# Side chains at the interface between a minibinder and TsaE

The binder covered a patch of TsaE where helices, strands and loops met, mixing nonpolar side chains with polar and charged ones. This target, tRNA threonylcarbamoyladenosine biosynthesis protein TsaE, came from a Flavobacteriaceae bacterium. The binder was an 80-residue minibinder that faced it with its first and third helices.

Target sequence: MKWSFTLAELEQTATLLLTNSPTKVIRIDGDLGAGKTTLIAAAVKLLGVKDAANSPTFSLINTYEGLNGPIYHFDFYRLNHPDEALDIGLEEYLDSSYPCFIEWGERVLPHLPLHYDHFTLTQETSTSRVLEKHTT

Starting binder sequence: EEEEESLEELAKEFLALYRAVEDEDFDPDSDDDAVEPIKEKAKKLRDKVRNNGGAYWLLRLATENLLEKLEEQEEERKKQ

Modelled complex:
Amino acid sequence: MKWSFTLAELEQTATLLLTNSPTKVIRIDGDLGAGKTTLIAAAVKLLGVKDAANSPTFSLINTYEGLNGPIYHFDFYRLNHPDEALDIGLEEYLDSSYPCFIEWGERVLPHLPLHYDHFTLTQETSTSRVLEKHTT
Amino acid sequence: EEEEESLEELAKEFLALYRAVEDEDFDPDSDDDAVEPIKEKAKKLRDKVRNNGGAYWLLRLATENLLEKLEEQEEERKKQ
């Protein structure tokens, strides 16, 4: 499934992301500047998070407080080896039943669960993006 | 007869309610006519999402958060 959108349609696209993510583990791929962090921020805002503007690139994880518990946001851009994610307890977060949003998830493939929701965000024009959900 | 709404229709209903609450023209201090219809629609949406089971659980959380925001806004008005 593919959705083309502009910044004006960000909230609509974030709603589609949430409604198409039954596994709670949400991997979003895309190059730097594709808009992953912006889309995740819009999505967690819909879940009640008040201030989620920044990616956790340096800390690997941000924990946001949602209505029904924590919401986890990972960014593995700076990760050098997948096993470094074990130091922060990645598998425990993924098994927790709480939503997990993952940027640069390709860097932790050995530690991802068998089933998760996988999206790619790509630039279409200077003002539009495409969100694609992958079926496997 | 048939009251099934697709996932996309439920998502559109949620987004419309979310935008109504976040609209700068939305004034919770004016009168209850603007707030009560929004709360009633949000409660109906919550029930529809609940009836669709666990596949819609993120949309359910988002809808419950919207209801919580409406109640917080109402409580804040009463304190002023």

All structures and binding effects here were computed, and none was checked by experiment. Each mutant was made from the best design so far, called the parent sequence, and replaced it only if predicted to bind better.

## 1. Leu58 to Met

Leu58, on the binder's third helix, lay against target Leu18, Ser21, Leu47 and Pro99. Changing it to Met was predicted to be binding-neutral, so Leu stayed.

Met58 kept only target Leu18, while binder Trp57 settled against target Pro22. The contacts lost and gained may have offset each other.

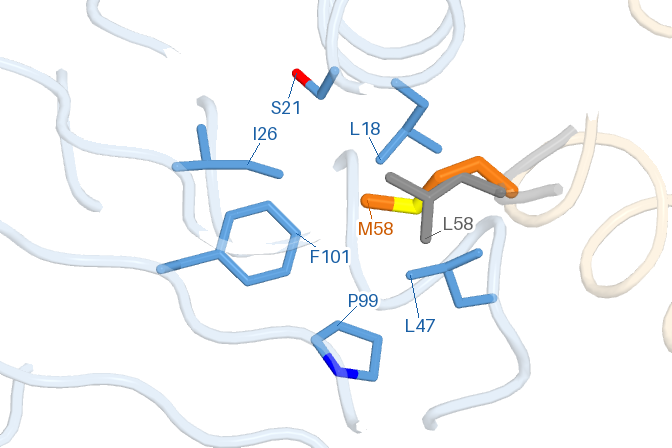
Binder Leu58 to Met, with the old side chain gray, the new one orange, and target residues including Leu18, Ser21, Leu47 and Pro99 blue. The close-ups each come from a single predicted structure, whose polar contacts are dashed; the text goes by what most predictions agree on, which may be fewer bonds.

## 2. Glu64 to Asp

Glu64, on the binder's third helix, only grazed target Leu67 and Asn68. When it was shortened to Asp, binding was expected to persist unchanged, and the parent sequence stood.

Asp64 had no consistent partner on the target. The faint contact it gave up had probably contributed little.

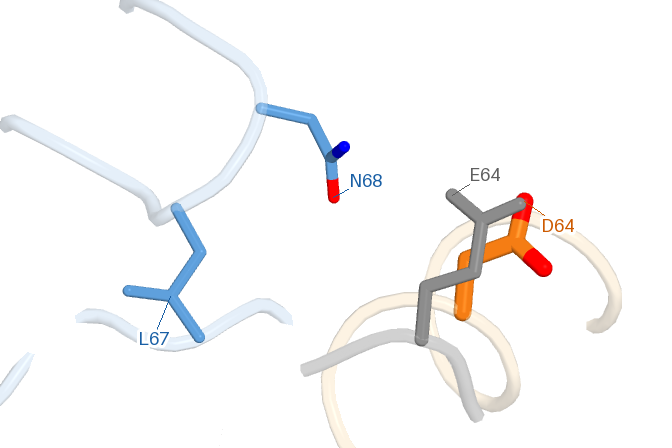
Binder Glu64 to Asp, beside target Leu67 and Asn68.

## 3. Leu61 to Tyr

Leu61, on the binder's third helix, rested on target Asn68. Judged against the parent sequence, Tyr conferred no appreciable change in predicted binding and was not kept.

The ring reached target Leu47, Asn68, Ile71 and Pro99, and the residue hydrogen-bonded to the backbone of target Gly69. Binder Trp57 and Asn65 also gained hydrogen bonds to the target backbone, while binder Tyr18 lost target Glu11. The contacts did not explain why this broader footprint brought no benefit.

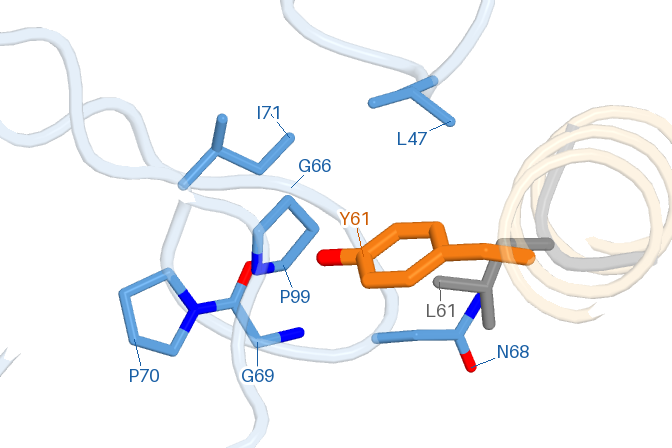
Binder Leu61 to Tyr, with target Leu47, Asn68, Gly69, Ile71 and Pro99.

## 4. Asn65 to Trp

Asn65, on the binder's third helix, sat against target Leu47 and Gly48. Changing it to Trp was a predicted loss for binding, and Asn remained.

The mutant could not be placed reliably on the target, so its contacts were unknown. A rigid indole may have been too bulky to sit so near the end of the target's helix.

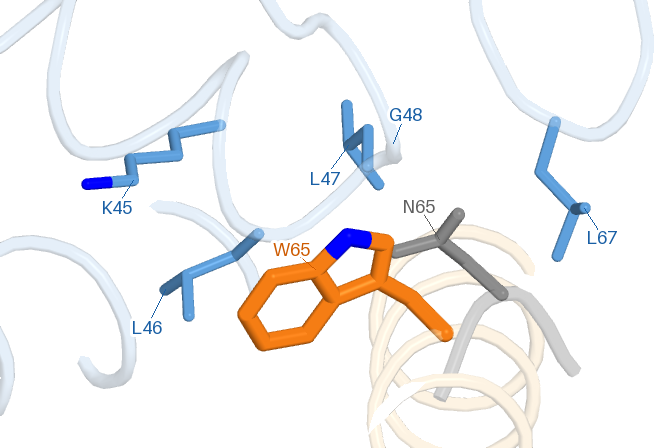
Binder Asn65 to Trp, near target Leu46, Leu47, Gly48 and Leu67.

## 5. Tyr18 to Trp and Asn65 to Met

Tyr18, on the binder's first helix, touched target Glu11 and Leu46, and binder Asn65 touched target Leu47 and Gly48. When they became Trp and Met together, binding was expected to weaken greatly, and both changes were dropped.

No dependable arrangement of the complex emerged. Both side chains had grown, which made crowding plausible, but the loss could not be assigned to either alone.

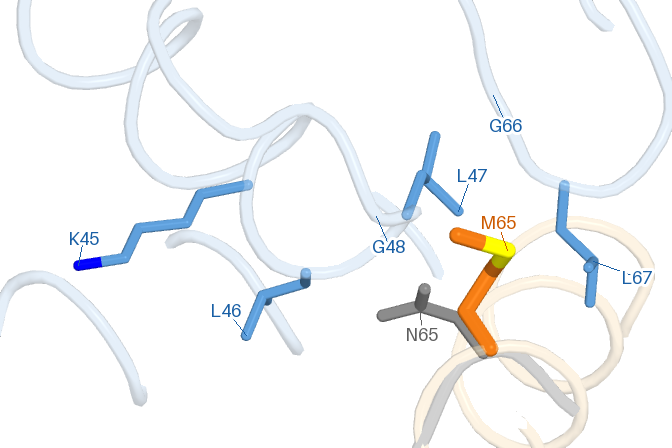
Binder Asn65 to Met, with the mutant overlaid on the parent sequence's pose near target Leu47, Gly48 and Leu67.

## 6. Ala11 to Gly

Ala11, on the binder's first helix, pressed against target Thr19. Relative to the parent sequence, Gly conferred improved predicted binding, and this mutant became the new parent sequence.

Gly11 only brushed target Thr15 and Thr19. Binder Arg19 gained a hydrogen bond to target Gln12 and binder Asn65 reached target Leu67, while binder Tyr18 lost target Glu11. Glycine usually costs a helix some stability, but removing the methyl group may have let this one settle more favorably on the target.

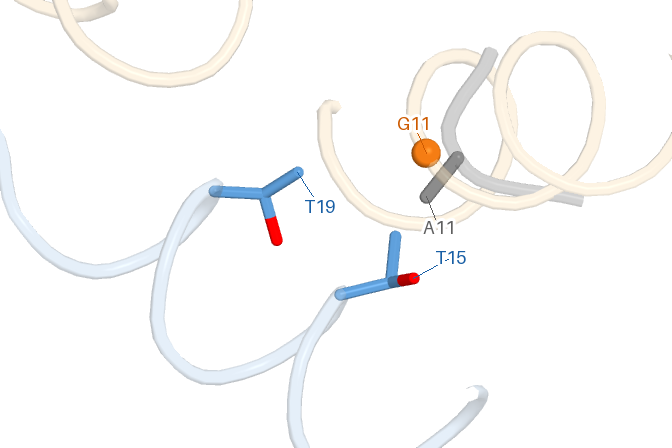
Binder Ala11 to Gly, opposite target Thr15 and Thr19.

## 7. Tyr18 to Gln

Binder Tyr18 now leaned on target Leu46. Changing it to Gln was a large predicted loss for binding, so Tyr was retained.

The binder's position became uncertain. A flexible, polar amide was probably a poor substitute for a broad ring covering a leucine.

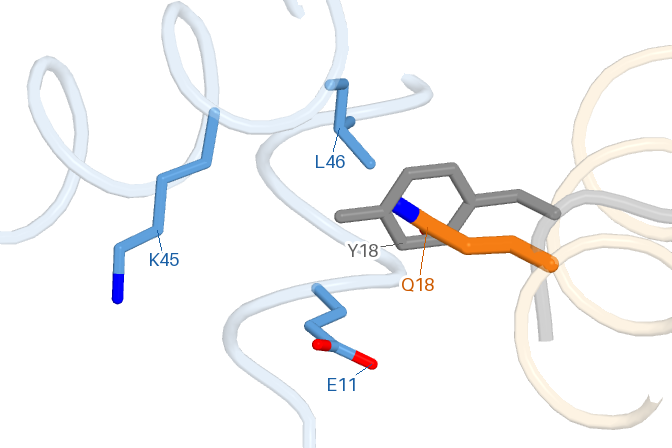
Binder Tyr18 to Gln, with target Glu11, Lys45 and Leu46.

## 8. Leu7 to Phe

Leu7, early in the binder's first helix, contacted target Thr19. With Phe in its place, binding was expected to stay about the same, and the parent sequence was left alone.

Phe7 merely skimmed that threonine. Loosening the contact at no evident cost suggested that this position carried little of the interface.

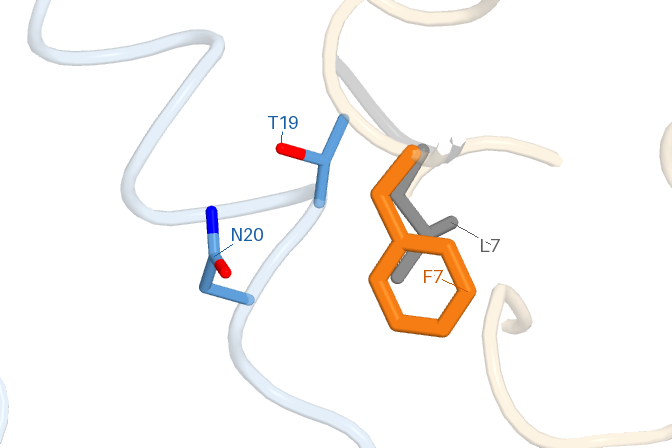
Binder Leu7 to Phe, beside target Thr19 and Asn20.

## 9. Phe14 to Leu

Phe14, on the binder's first helix, shared target Leu46 with binder Tyr18. Compared with the parent sequence, Leu conferred greatly diminished predicted binding and was discarded.

The model gave no trustworthy placement for this mutant. Since leucine is also nonpolar, hydrophobicity alone seemed insufficient, and the reach or flat face of the ring probably mattered.

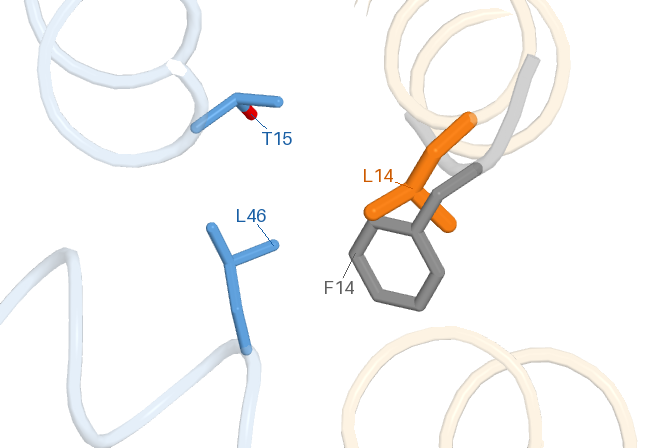
Binder Phe14 to Leu, with target Thr15 and Leu46.

## 10. Ala62 to Lys

Ala62, on the binder's third helix, made light contact with target Leu46 and Leu47. Changing it to Lys was a severe loss for computed binding, and Ala stayed.

The mutant had no well-defined binding position. A long, charged side chain facing these leucines would probably have lacked room and lost favorable contact with water.

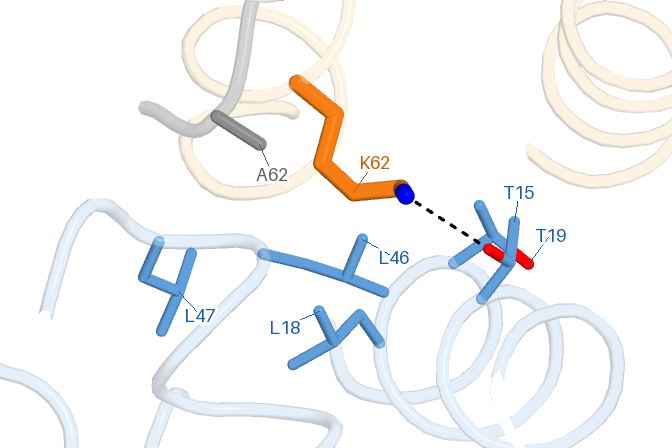
Binder Ala62 to Lys, among target Thr15, Leu18, Thr19, Leu46 and Leu47.

## 11. Trp57 to Phe

Trp57, at the start of the binder's third helix, lay along target Lys24. When it was changed to Phe, binding was expected to strengthen, and Phe57 joined Gly11 in the parent sequence.

Phe57 kept target Lys24 and added target Pro99. Binder Leu58 reached target Ser21, and binder Tyr18 met target Lys45 and hydrogen-bonded to its backbone. The smaller ring may have allowed both contacting helices to seat more closely.

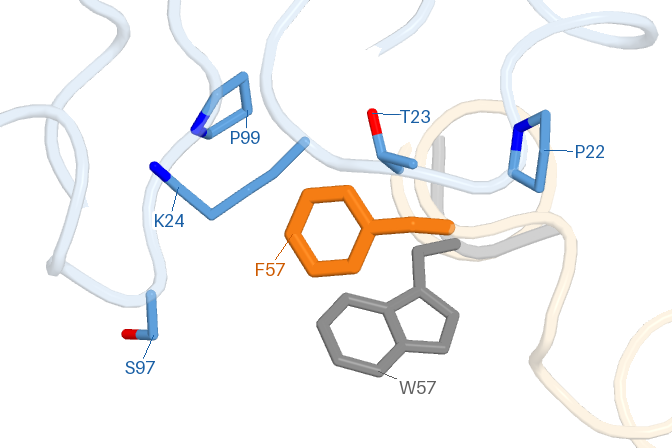
Binder Trp57 to Phe, with target Pro22, Thr23, Lys24 and Pro99.

## 12. Leu15 to Lys

Leu15, on the binder's first helix, lay across target Glu11 and Gln12. Judged against the parent sequence, Lys conferred much weaker predicted binding and was rejected.

Lys15 touched target Gln12 and Thr15 but formed no salt bridge with target Glu11. Binder Arg19 lost its own salt bridge to that glutamate, and binder Tyr18 lost its hold on target Lys45. New contacts from binder Phe14, Glu64 and Asn65 evidently did not compensate. A positive charge one turn from binder Arg19 may have disturbed the existing pairing.

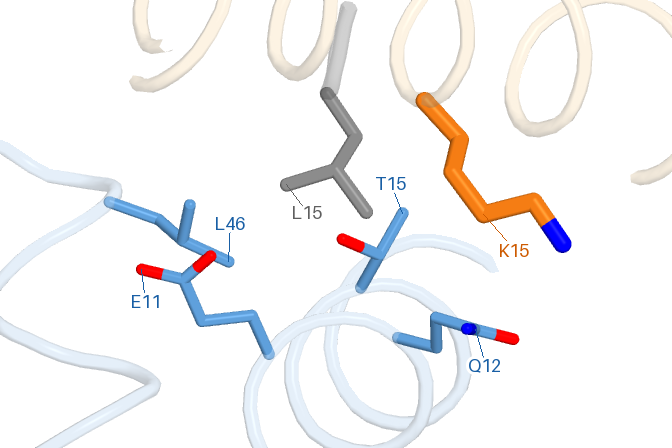
Binder Leu15 to Lys, near target Glu11, Gln12 and Thr15.

## 13. Leu58 to Met

Binder Leu58 by now sat among target Leu18, Ser21, Ile26, Pro99 and Phe101. Changing it to Met was a predicted gain for binding, and Met58 entered the parent sequence.

Met58 kept all those partners, added target Lys24 and made a backbone-to-backbone hydrogen bond with target Ser21. Binder Phe57 formed a similar bond with target Pro22. The same change had been neutral in mutant 1, before Gly11 and Phe57 were present. Those changes had apparently positioned the binder so that a flexible, unbranched chain could better fill this largely nonpolar pocket.

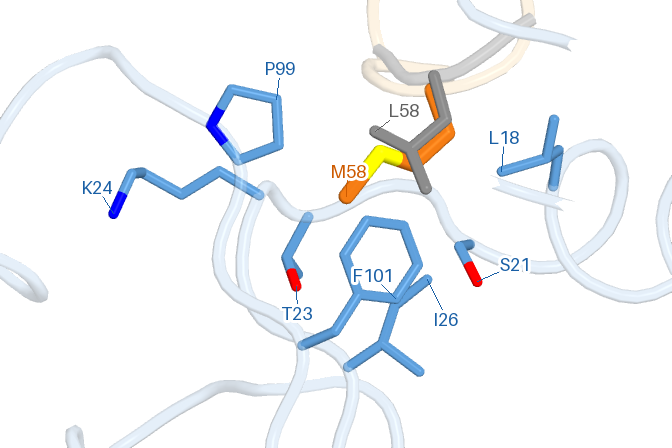
Binder Leu58 to Met, with target Leu18, Ser21, Lys24, Ile26, Pro99 and Phe101.

## 14. Tyr56 to His and Lys69 to Arg

Binder Tyr56, in the loop before the third helix, rested on target Pro22, and binder Lys69, within that helix, grazed target Leu67. When they became His and Arg, binding was expected to strengthen, and both changes were carried forward.

His56 lightly touched target Ser21 and Pro22, and Arg69 still only grazed target Leu67. These contacts did not explain the gain, and neither change was tested alone.

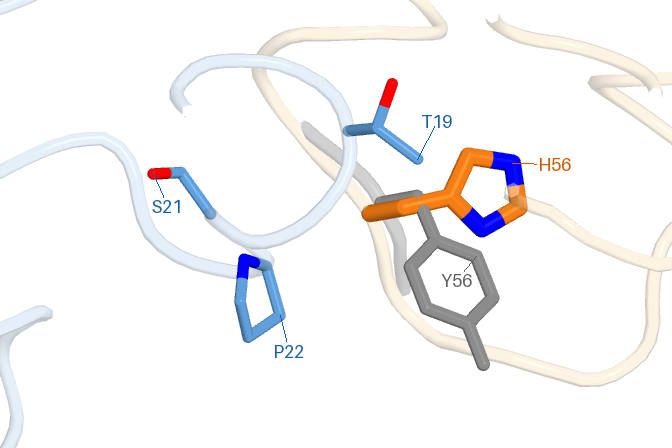
Binder Tyr56 to His, beside target Thr19, Ser21 and Pro22.

## 15. Glu40 to Asp

Glu40, on the binder's second helix, made no lasting contact with the target. Set against the parent sequence, Asp conferred no real change in predicted binding and was not adopted.

Asp40 also stayed clear of the target. Shortening a remote side chain while keeping its charge presumably left the interface undisturbed.

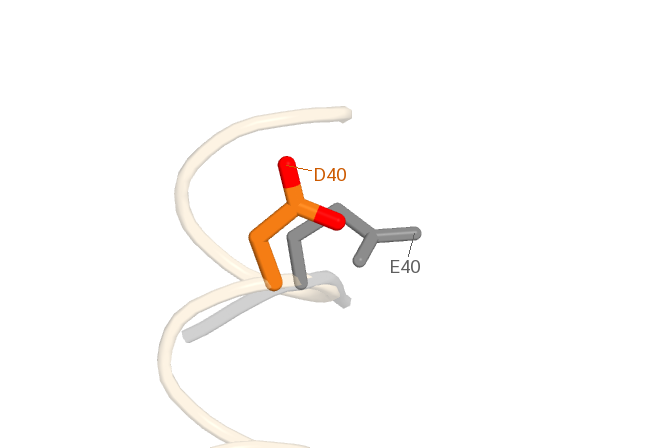
Binder Glu40 to Asp, with no target residue near enough to be drawn.

## 16. Glu22 to Asp and Glu68 to Arg

Binder Glu22, on the first helix, had no regular target partner, while binder Glu68, on the third, lay against target Leu67. Changing them to Asp and Arg was binding-neutral in the prediction, so both glutamates stayed.

Asp22 remained unengaged. Arg68 kept the contact with target Leu67 and hydrogen-bonded to its backbone. At the rim of an interface, such a bond may be worth little more than the bonds to water it replaces.

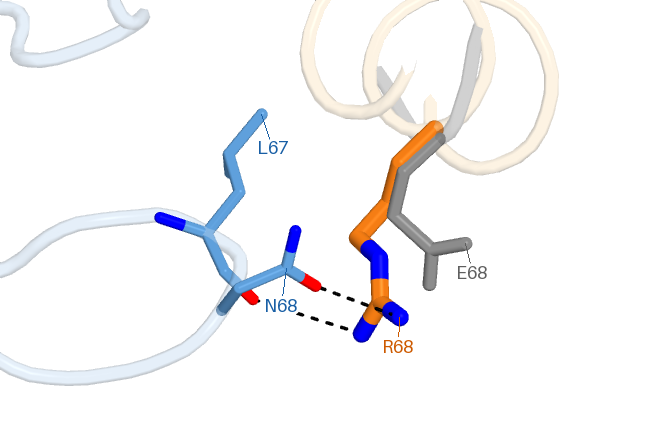
Binder Glu68 to Arg, next to target Leu67 and Asn68.

## 17. Asn65 to Ala

Binder Asn65 now touched target Leu67 and hydrogen-bonded to target Asn68 and the backbone of target Leu47. When it was trimmed to Ala, binding was expected to persist unchanged, and the parent sequence kept Asn.

Ala65 nestled against target Leu47 and bonded to target Asn68 through its own backbone, and binder Leu61 also reached that asparagine. The side-chain amide therefore seemed dispensable. Together with mutant 4, this suggested that modest size mattered more here than polarity.

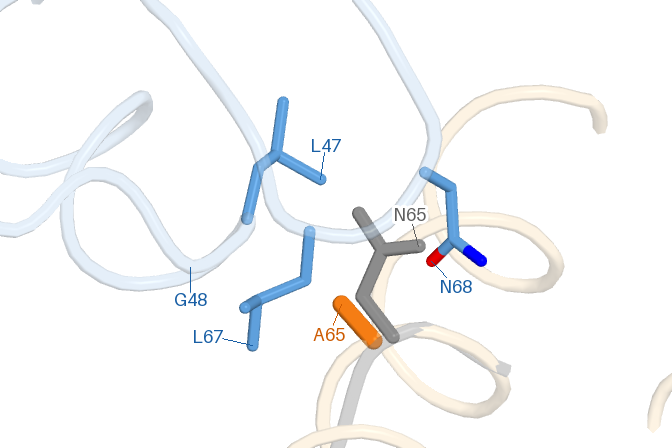
Binder Asn65 to Ala, with target Leu47, Gly48, Leu67 and Asn68.

## 18. Ala62 to Arg

Binder Ala62 lay just within reach of target Leu18, Leu46 and Leu47. Judged against the parent sequence, Arg conferred sharply diminished predicted binding and was discarded.

As with Lys in mutant 10, the complex could not be modeled with confidence. Alanine's light contacts probably concealed a confined, nonpolar space, although these mutants could not separate the cost of length from that of charge.

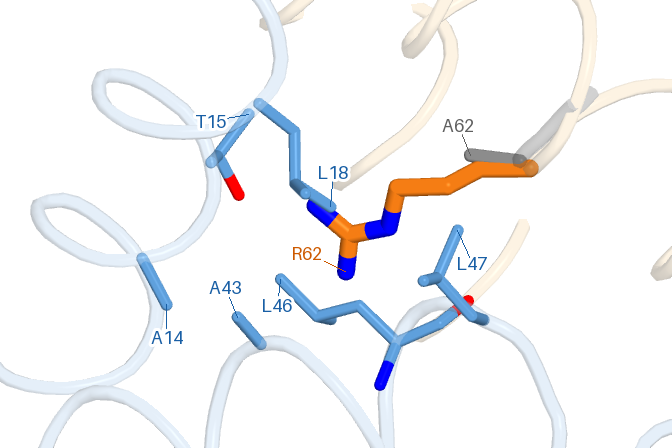
Binder Ala62 to Arg, with the mutant overlaid on the parent sequence's pose near target Thr15, Leu18, Leu46 and Leu47.

## 19. Leu61 to Trp

Binder Leu61 now contacted target Leu47 and Pro99. Changing it to Trp was predicted to be binding-neutral, and Leu remained.

Trp61 kept both partners and added target Asn68 and Tyr98, while binder Arg69 and Glu72 closed on target Leu67. However, binder Leu59 left target Thr19, and binder Asn65 lost its hydrogen bonds. As with Tyr in mutant 3, the site seemed to accommodate a large ring without rewarding it.

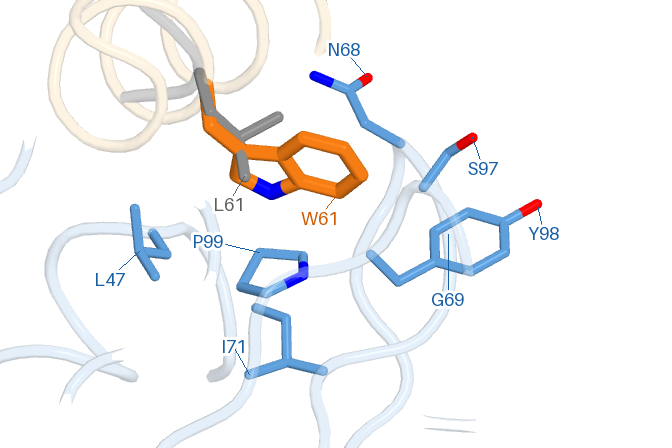
Binder Leu61 to Trp, with target Leu47, Asn68, Tyr98 and Pro99.

## What TsaE asked of a binder

The best design overall was mutant 14, which carried Ala11 to Gly, Tyr56 to His, Trp57 to Phe, Leu58 to Met and Lys69 to Arg. It was predicted to bind far better than the starting design, and its interface was modeled with confidence.

Final binder sequence: EEEEESLEELGKEFLALYRAVEDEDFDPDSDDDAVEPIKEKAKKLRDKVRNNGGAHFMLRLATENLLERLEEQEEERKKQ

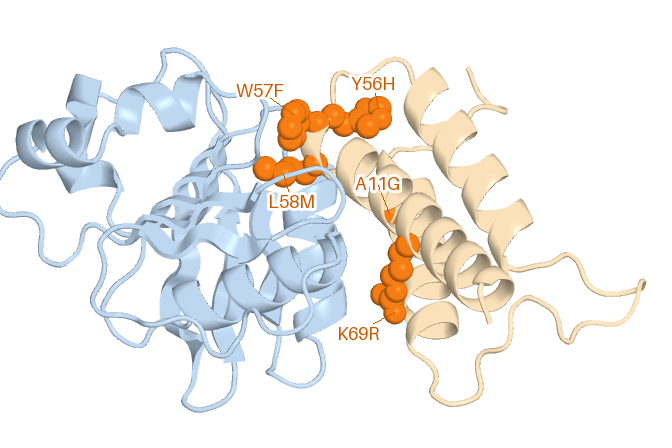
The whole final complex, with the target pale blue, the binder pale orange and the side chains that differ from the start as orange spheres.

On the binder's first helix, the predictions favored the aromatic rings of Phe14 and Tyr18 over target Leu46, with the tyrosine also bonding to the backbone of target Lys45. They favored nonpolar Leu15 against target Glu11, Gln12 and Thr15, beside the salt bridge from binder Arg19 to target Glu11. At binder position 11, Gly was preferred to Ala.

On the binder's third helix, they favored Phe over Trp at position 57, against target Lys24 and Pro99. Once binder Gly11 and Phe57 were present, they preferred flexible Met at position 58, in the pocket lined by target Leu18, Ile26, Pro99 and Phe101. Small residues suited binder positions 62 and 65: Ala at the former, and Asn or Ala at the latter. Binder position 61 accepted Leu, Tyr or Trp about equally, and binder His56 and Arg69 were supported only as a pair.

The predictions argued against long, positively charged side chains at binder position 62, Lys at 15, Trp at 65, and giving up the ring at 14 or 18. Added bulk and extra contacts did not reliably improve predicted binding, which seemed to depend more on how well the two helices fitted the target together.